Q: One arginine on this target is met by all three CDRs of a nanobody. The target is an N-acetylmuramoyl-L-alanine amidase domain-containing protein from Hyphomicrobiales.

Target sequence: MPAPAKPITASIIPSDWMPAAKMQWVIVHWTAGTHTASENDRSHYHILIEGSGKPVRGIPSIKLNEVVKVGSPYAGHTLNCNTGAIGVSMCCMGGAVESPFSAAKYPMTRTGDTMTSAVADLCRRYSIPATDTTVLSHAEVQNNLGIQQRGKWDFTRLAFDPTAVGGKACGDKMRAEVRAKFS

Starting nanobody: QVQLQESGGGLVQAGGSLRLSCAASGRTDSIVNMGWFRQAPGKEREFVAAIDLKEGGPYDADSVKGRFAISRDNAKNTVYLQMNSLKPEDTAVYYCAADLYSDGDVPNGEYAYWGQGTQVTVSS

Backbone model:
């Protein structure tokens, strides 16, 4: 008897949110706000994940970030790394302090299934592998890509998993979950 | 509320130099990038140069690289554009702009505050 076929992972991001474009990165953030996507949040990311796990469409099209231009309303989510970069943000962590770590009024929840499912959809749609130089957190950008950031730490901590400390540990956990969803 | 005032424009012969200044006032601690843009008659406004006030890296448009240099004073309230080897095609109104948002590309930032502009005219 042949082995059963692997289940096909259903897309959670509607196809019309993912227009044709040549994209190189998926960069994952938190909003540093409430669990609800504000209008300001929506203007700076392509996909947002609310505290409930609900995906929300950002106002900028992913197409606007294929090549950013002066005056374009592209999603500005990662300093000097916006051309080719899809921004995905979790609505959480308003008021958080990195050191010493103190979870915010709106802590990150264990709703990462929606975030990693959304990232997997994007990786499939745009042919982006899930490596630490192509799918990464904002906190990993400076070390992994050599592009200076202004002390961003989303996410070097996970409020639901204190054993993951640092951008690499948290990012590796995210990437492993994304890869598990490719098939 | 950020207010920007340019100075230093004028008429100069080709090959000459000018130094533009932009003084910022108001909530200057909120500014993360300051930049220079220019607009010639009948053309769209274009990026010239910018400086990241937090990390210090200058950014120059290819058309002016090697000829123009952006810098700032120690108090971070004034930025300068040194313009050398000026050409007639550099003739334009030059605008200072301030970007308060930290995560855009610096040349393509959300420049929300603008000066009134200073004319630079380069005669042949």
């Amino acid at each position: 008897m042949p082995a059963p076929a692997k289940p096909i992972t259903a897309s959670i991001i509607p196809s019309d949110w993912m227009p044709a474009a040549k994209m190189q990165w998926v960069i994952v953030h938190w909003t540093a706000g409430t669990h609800t996507a504000s209008e300001n949040d929506r203007s700076h990311y392509h996909i947002l994940i609310e505290g409930s796990g609900k995906p929300v469409r950002g106002i900028p099209s992913i197409k606007l970030n294929e090549v950013v231009k002066v005056g374009s309303p592209y999603a500005g989510h990662t300093l000097n790394c916006n051309t080719g970069a899809i921004g995905v943000s979790m609505c959480c962590m308003g008021g958080a302090v990195e050191s010493p770590f103190s979870a915010a009024k709106y802590p990150m929840t264990r709703t990462g299934d929606t975030m990693t499912s959304a990232v997997a959809d994007l990786c499939r749609r745009y042919s982006i592998p899930a490596t630490d130089t192509t799918v990464l957190s904002h906190a990993e950008v400076q070390n992994n890509l050599g592009i200076q950031q202004r002390g961003k730490w989303d996410f070097t901590r996970l409020a639901f998993d204190p054993t993951a400390v640092g951008g690499k540990a948290c990012g590796d956990k995210m990437r492993a979950e994304v890869r598990a969803k490719f098939s | 509320q950020v207010q920007l005032q340019e100075s230093g424009g004028g008429l100069v012969q080709a090959g000459g130099s000018l130094r533009l200044s932009c003084a910022a006032s108001g909530r200057t601690d909120s500014i993360v990038n300051m930049g220079w843009f220019r607009q010639a008659p009948g053309k769209e406004r274009e990026f010239v140069a910018a400086i990241d006030l937090k990390e210090g890296g200058p950014y120059d448009a290819d058309s002016v690289k090697g000829r123009f240099a952006i810098s700032r004073d120690n108090a971070k309230n004034t930025v300068y554009l040194q313009m050398n080897s000026l050409k007639p095609e550099d003739t334009a109104v030059y605008y200072c702009a301030a970007d308060l948002y930290s995560d855009g590309d610096v040349p393509n930032g959300e420049y929300a505050y603008w000066g009134q502009g200073t004319q630079v005219t380069v005669s042949s």

How does the binder sit?

A: That arginine is Arg150, and the binder's CDR3 also runs along the target loop from Val68 to Thr83. Numbering is sequential along each chain. All structures and outcomes here are computed, not measured.

Q: Would you expect Gly104Ala + Asn108Tyr to loosen the binder's hold?

A: Yes, it is predicted to loosen. In CDR3, Gly104 skims the target loop, while Asn108 hydrogen-bonds to target Val70 and Tyr74. Both replacements add bulk, and the variant cannot be placed reliably.

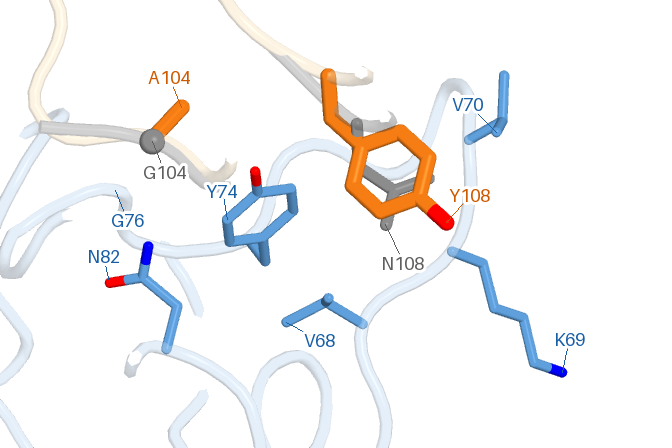
Gly104Ala + Asn108Tyr near target Val70 and Tyr74, with old side chains gray, new ones orange and target residues blue. The close-ups each come from a single predicted structure, whose polar contacts are dashed; the text follows the consensus of the predictions, so the two can differ.

Q: Rate Gly104Ala + Asn108Tyr + Glu110Gln as positive, negative or null for affinity.

A: Strongly negative, by prediction. Neutralising CDR3's Glu110, which grazes target His44, fails to rescue the previous pair, and placement stays uncertain.

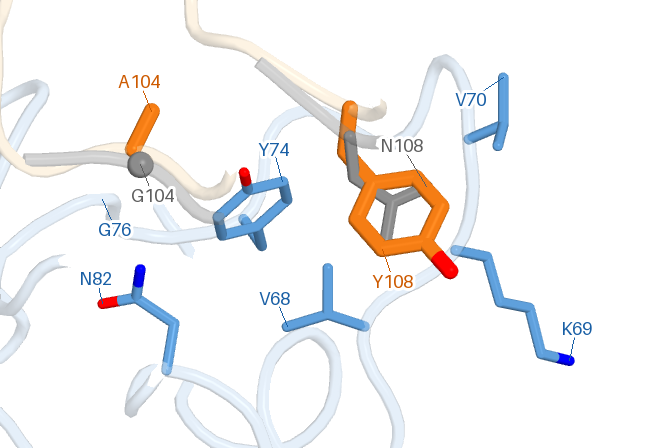
Gly104Ala and Asn108Tyr beside target Val68, Val70 and Tyr74.

Q: Does Ser102Gly + Asp105Glu + Gly109Arg favour or disfavour binding?

A: It heavily disfavours predicted binding, with no dependable pose. CDR3's Asp105 hydrogen-bonds to the target backbone from Asn80 to Asn82, and glutamate may be too long for that niche. Arginine could also crowd target Tyr74, and glycine could slacken CDR3.

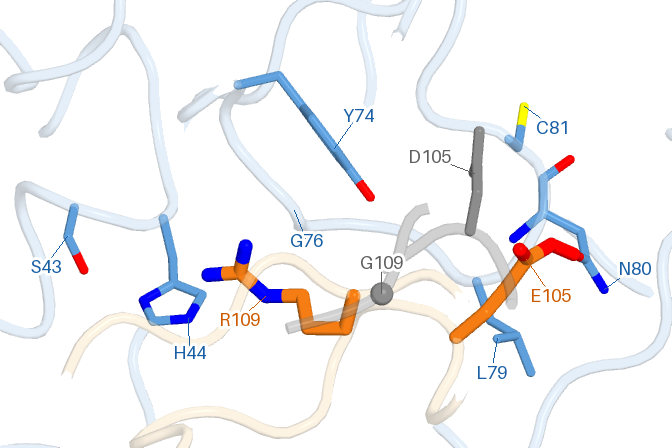
Asp105Glu and Gly109Arg near target Tyr74, Asn80 and Cys81.

Q: Is Ser102Arg + Glu110Gln a gain or a loss?

A: A predicted gain, and it becomes the current lead. Binder Ser102 made a backbone hydrogen bond to target Arg150; arginine instead lies against it, despite the like charges of Arg150 and target Lys152. Binder Gln110 bonds to target Tyr74's backbone, and binder Gly109 to target Gly71. These additions may outweigh the repulsion, though neither substitution can take sole credit.

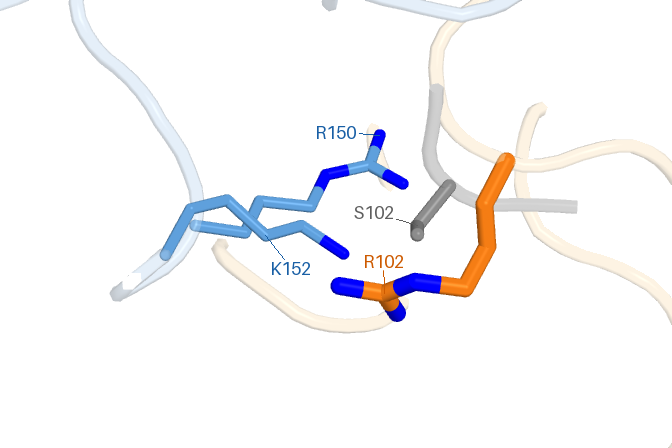
Ser102Arg beside target Arg150 and Lys152.

Q: Quick check on Gly57Ser + Gly104Ala + Asn108Tyr: gain, loss or wash?

A: A modelled loss. Ser57, in CDR2, makes no lasting contact. Binder Tyr108 rests on target Val68, Lys69 and Val70, but backbone bonds from binder 104 to target Asn80 and binder 109 to target Gly71 disappear, perhaps because added bulk shifts CDR3.

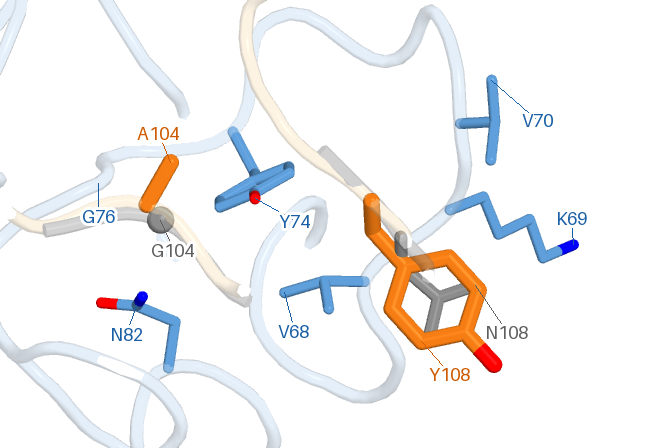
Gly104Ala and Asn108Tyr with target Val68, Lys69, Val70 and Tyr74.

Q: Would Arg102Asp + Gly104Asp + Asn108Glu loosen the hold?

A: Yes, sharply, in the prediction, which finds no settled pose. An acid at binder 102 looks suited to target Arg150, but these substitutions surround the binder's Asp103 and Asp105 with more negative charge, possibly distorting CDR3.

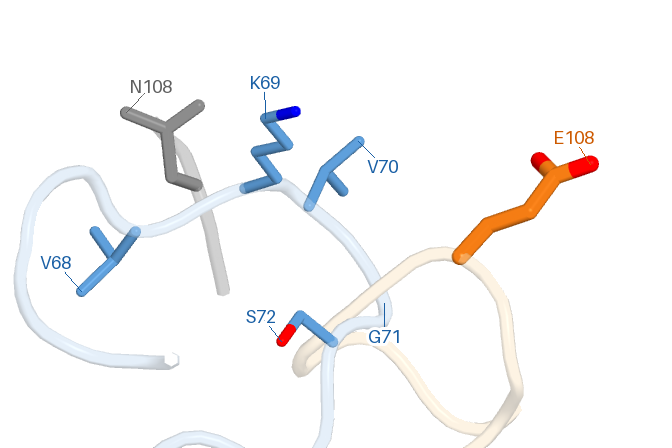
Asn108Glu, overlaid on the lead's pose, near target Val68, Lys69 and Val70.

Q: How would you rate Arg102Lys + Gly104Pro + Tyr111Ser?

A: Very negative for predicted affinity, with placement unresolved. Lysine keeps the charge, but proline constrains a backbone that bonded to target Asn80, and serine removes the CDR3 ring lying on target Val70.

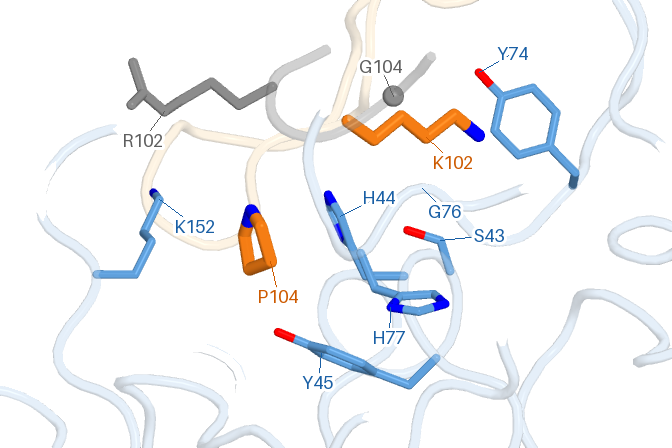
Arg102Lys and Gly104Pro near target Tyr74, His77 and Lys152.

Q: Comment on whether Gly57Ser + Gly104Ala + Pro107Val favours binding.

A: It favours predicted binding and becomes the current lead. Binder Ala104 trades glycine's bond to target Asn80 for contact with target Tyr74's ring, a suitable partner for a methyl group. Binder Ser57 brushes target Gln148, and Val107, like the proline, only grazes target Val70. The first two substitutions lost alongside Asn108Tyr, suggesting that tyrosine hurt, valine helps, or both.

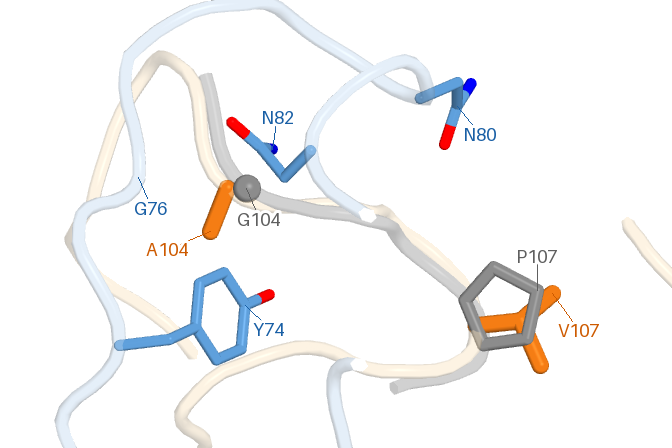
Gly104Ala and Pro107Val near target Tyr74 and Asn80.

Q: In your view, is Asn33Trp + Leu100Ile + Gln110Arg a gain or a loss?

A: The modelling shows a gain, making this the current lead. In CDR1, Trp33 replaces a hydrogen bond to target Arg150 with packing, and aromatic rings suit arginine's flat, charged tip. Binder Arg110 keeps the bond to target Tyr74, adds bonds to the backbone of target Ser43 and Gly71, and lies along Pro73 and Tyr74. Binder 100 has no lasting contact either way. Trp33 and Arg110 plausibly both contribute, but neither is isolated.

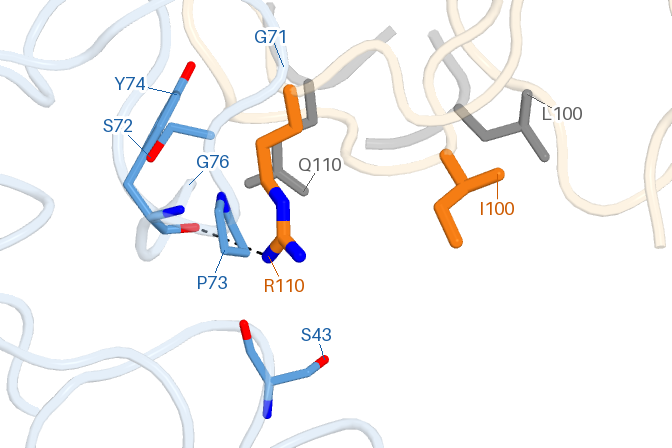
Gln110Arg and Leu100Ile, with target Ser43, Gly71, Pro73 and Tyr74.

Q: Tyr101Ser + Gly109Leu: gain, loss or wash?

A: A large predicted loss, leaving the pose in doubt. CDR3's Tyr101 bonds to target Ser43 and leans on His44, a reach serine lacks. Leucine may also obstruct the close backbone pairing of binder Gly109 with target Gly71.

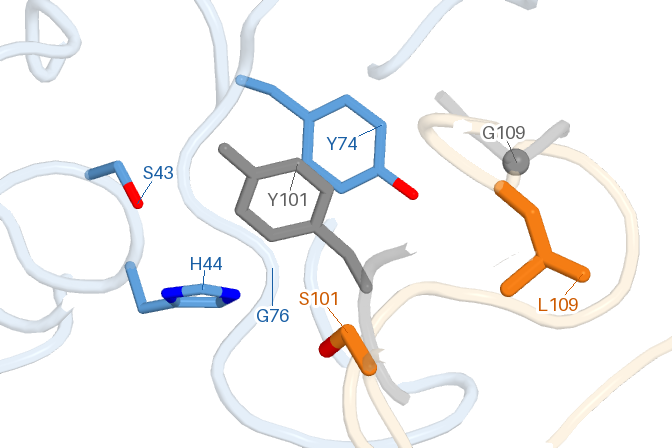
Tyr101Ser and Gly109Leu near target Ser43, His44 and Tyr74.

Q: Would you expect Tyr59Phe + Asp103Glu + Asp105Asn to loosen the hold?

A: Yes, the computed hold weakens greatly, and no clear pose emerges. CDR2's Tyr59 is now peripheral, so the aspartates are likelier causes. Binder Asp103 forms a salt bridge with target Lys152, which extra length could misalign. Asparagine at 105 removes a charge well suited to the target's backbone NH groups.

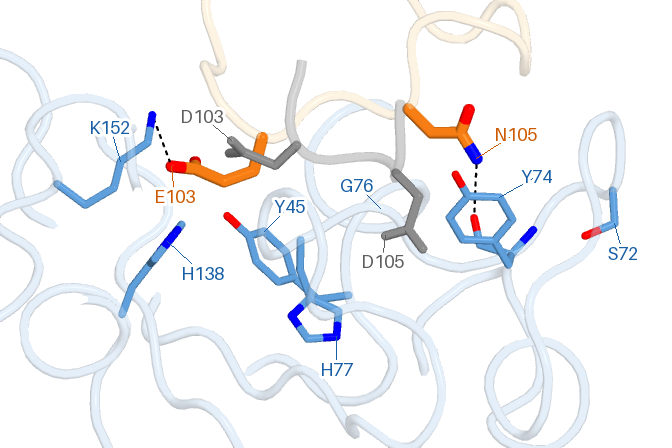
Asp103Glu and Asp105Asn near target Tyr74, His77 and Lys152.

Q: Rate Tyr59Thr + Tyr101Trp + Tyr111Glu for affinity.

A: Strongly negative, as modelled, without a trustworthy placement. Binder tyrosines 59 and 111 touch the target only lightly. Tryptophan at 101 stays aromatic but lacks the hydroxyl and may fit poorly against target Ser43 and His44.

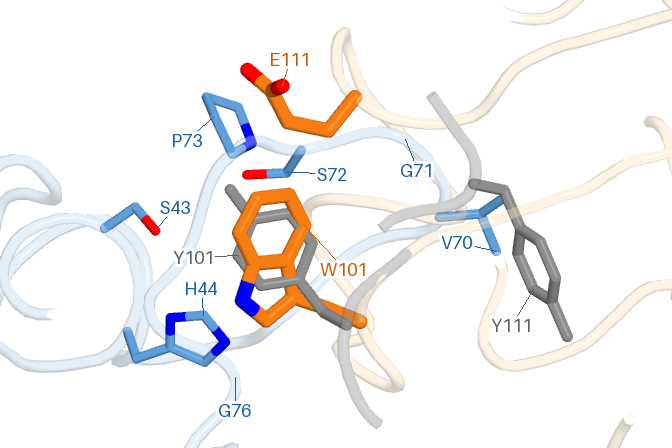
Tyr101Trp and Tyr111Glu, overlaid on the lead's pose, near target Ser43, His44 and Val70.

Q: Does Glu55Val + Tyr101Ser + Arg102Glu favour or disfavour binding?

A: It is predicted to disfavour it severely, and the pose is unreliable. Glutamate at binder 102 should relieve repulsion from target Arg150, but CDR2 loses Glu55, which lay against that arginine, and Tyr101's ring goes too.

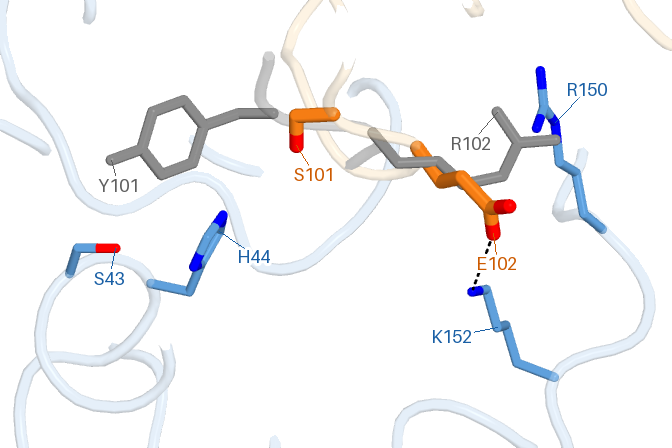
Tyr101Ser and Arg102Glu with target Ser43, His44, Arg150 and Lys152.

Q: Is Tyr101Phe + Gly109Thr a gain or a loss?

A: A steep computed loss, with no convincing placement. Phenylalanine keeps the ring but has no hydroxyl to offer target Ser43, and branched threonine may crowd the approach to target Gly71. Either could suffice.

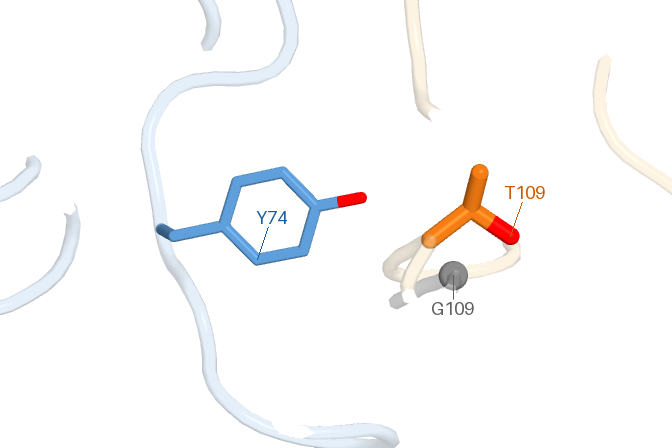
Gly109Thr beside target Tyr74.

Q: Quick check on Ser57Gly + Asp105Ser + Asn108Arg?

A: A major predicted loss, the pose again uncertain. Binder Ser57 only skims target Arg150. Serine at 105 is probably too short for aspartate's bonds, and arginine at 108 brings bulk and charge to target Val68 and Val70.

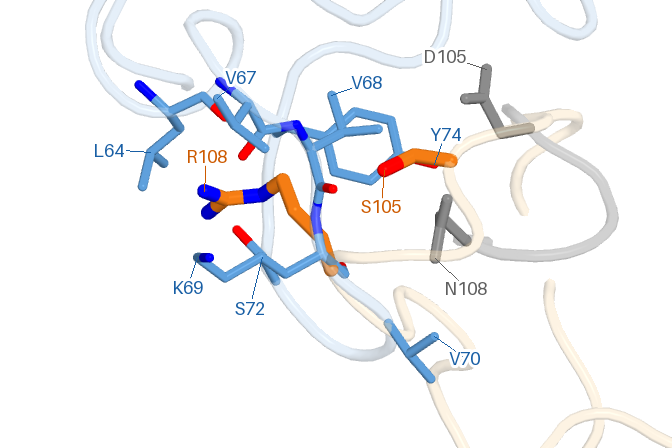
Asp105Ser and Asn108Arg, overlaid on the lead's pose, near target Val68, Val70 and Tyr74.

Q: Would Glu55Val + Asp105Ser + Tyr111Phe loosen the hold?

A: Yes, drastically, by prediction, and the binder cannot be positioned with confidence. Tyr111Phe alters only a glancing contact. Losing the acids that face target Arg150 and Asn80 to Asn82 seems the likelier cause.

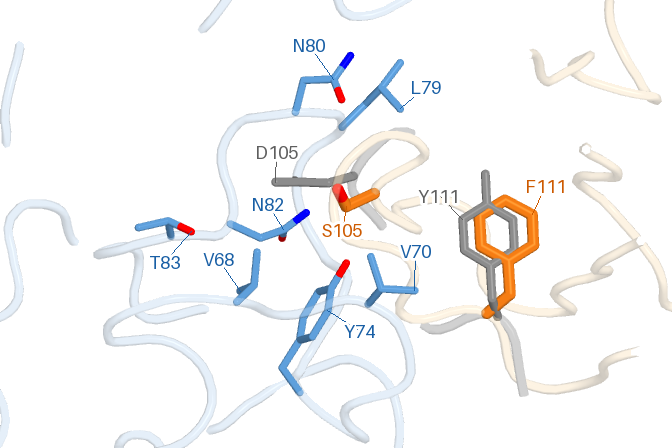
Asp105Ser and Tyr111Phe, overlaid on the lead's pose, near target Val70, Asn80 and Asn82.

Q: Which candidate comes out best overall?

A: The one carrying Asn33Trp + Gly57Ser + Leu100Ile + Ser102Arg + Gly104Ala + Pro107Val + Glu110Arg. It is predicted to bind far better than the start, with a confidently modelled interface.

Final sequence: QVQLQESGGGLVQAGGSLRLSCAASGRTDSIVWMGWFRQAPGKEREFVAAIDLKEGSPYDADSVKGRFAISRDNAKNTVYLQMNSLKPEDTAVYYCAADIYRDADVVNGRYAYWGQGTQVTVSS

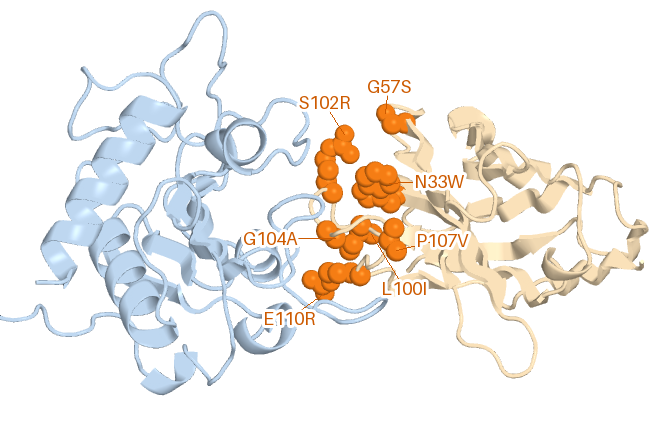
The final complex, target pale blue and binder pale orange, with side chains that differ from the start as orange spheres.

Q: What does this target want from a binder?

A: The predictions favour a CDR3 that follows the target loop closely: Asp103 paired with target Lys152, Asp105 bonded to the backbone from Asn80 to Asn82, and Tyr101 against Ser43 and His44. They favour small binder residues at 104 and 109, asparagine at 108, and a long hydrogen-bond donor, arginine, at 110. Around target Arg150, they favour the binder's aromatic Trp33 and acidic Asp52 and Glu55, with Arg102 accommodated despite its charge. The framework's Phe37 and Trp114 supply nonpolar cover for target Val70.

They argue against extra acids in CDR3, bulk at 108 or 109, and even conservative replacements of Tyr101, Asp103 or Asp105. Every candidate combines substitutions, so these preferences remain inferences.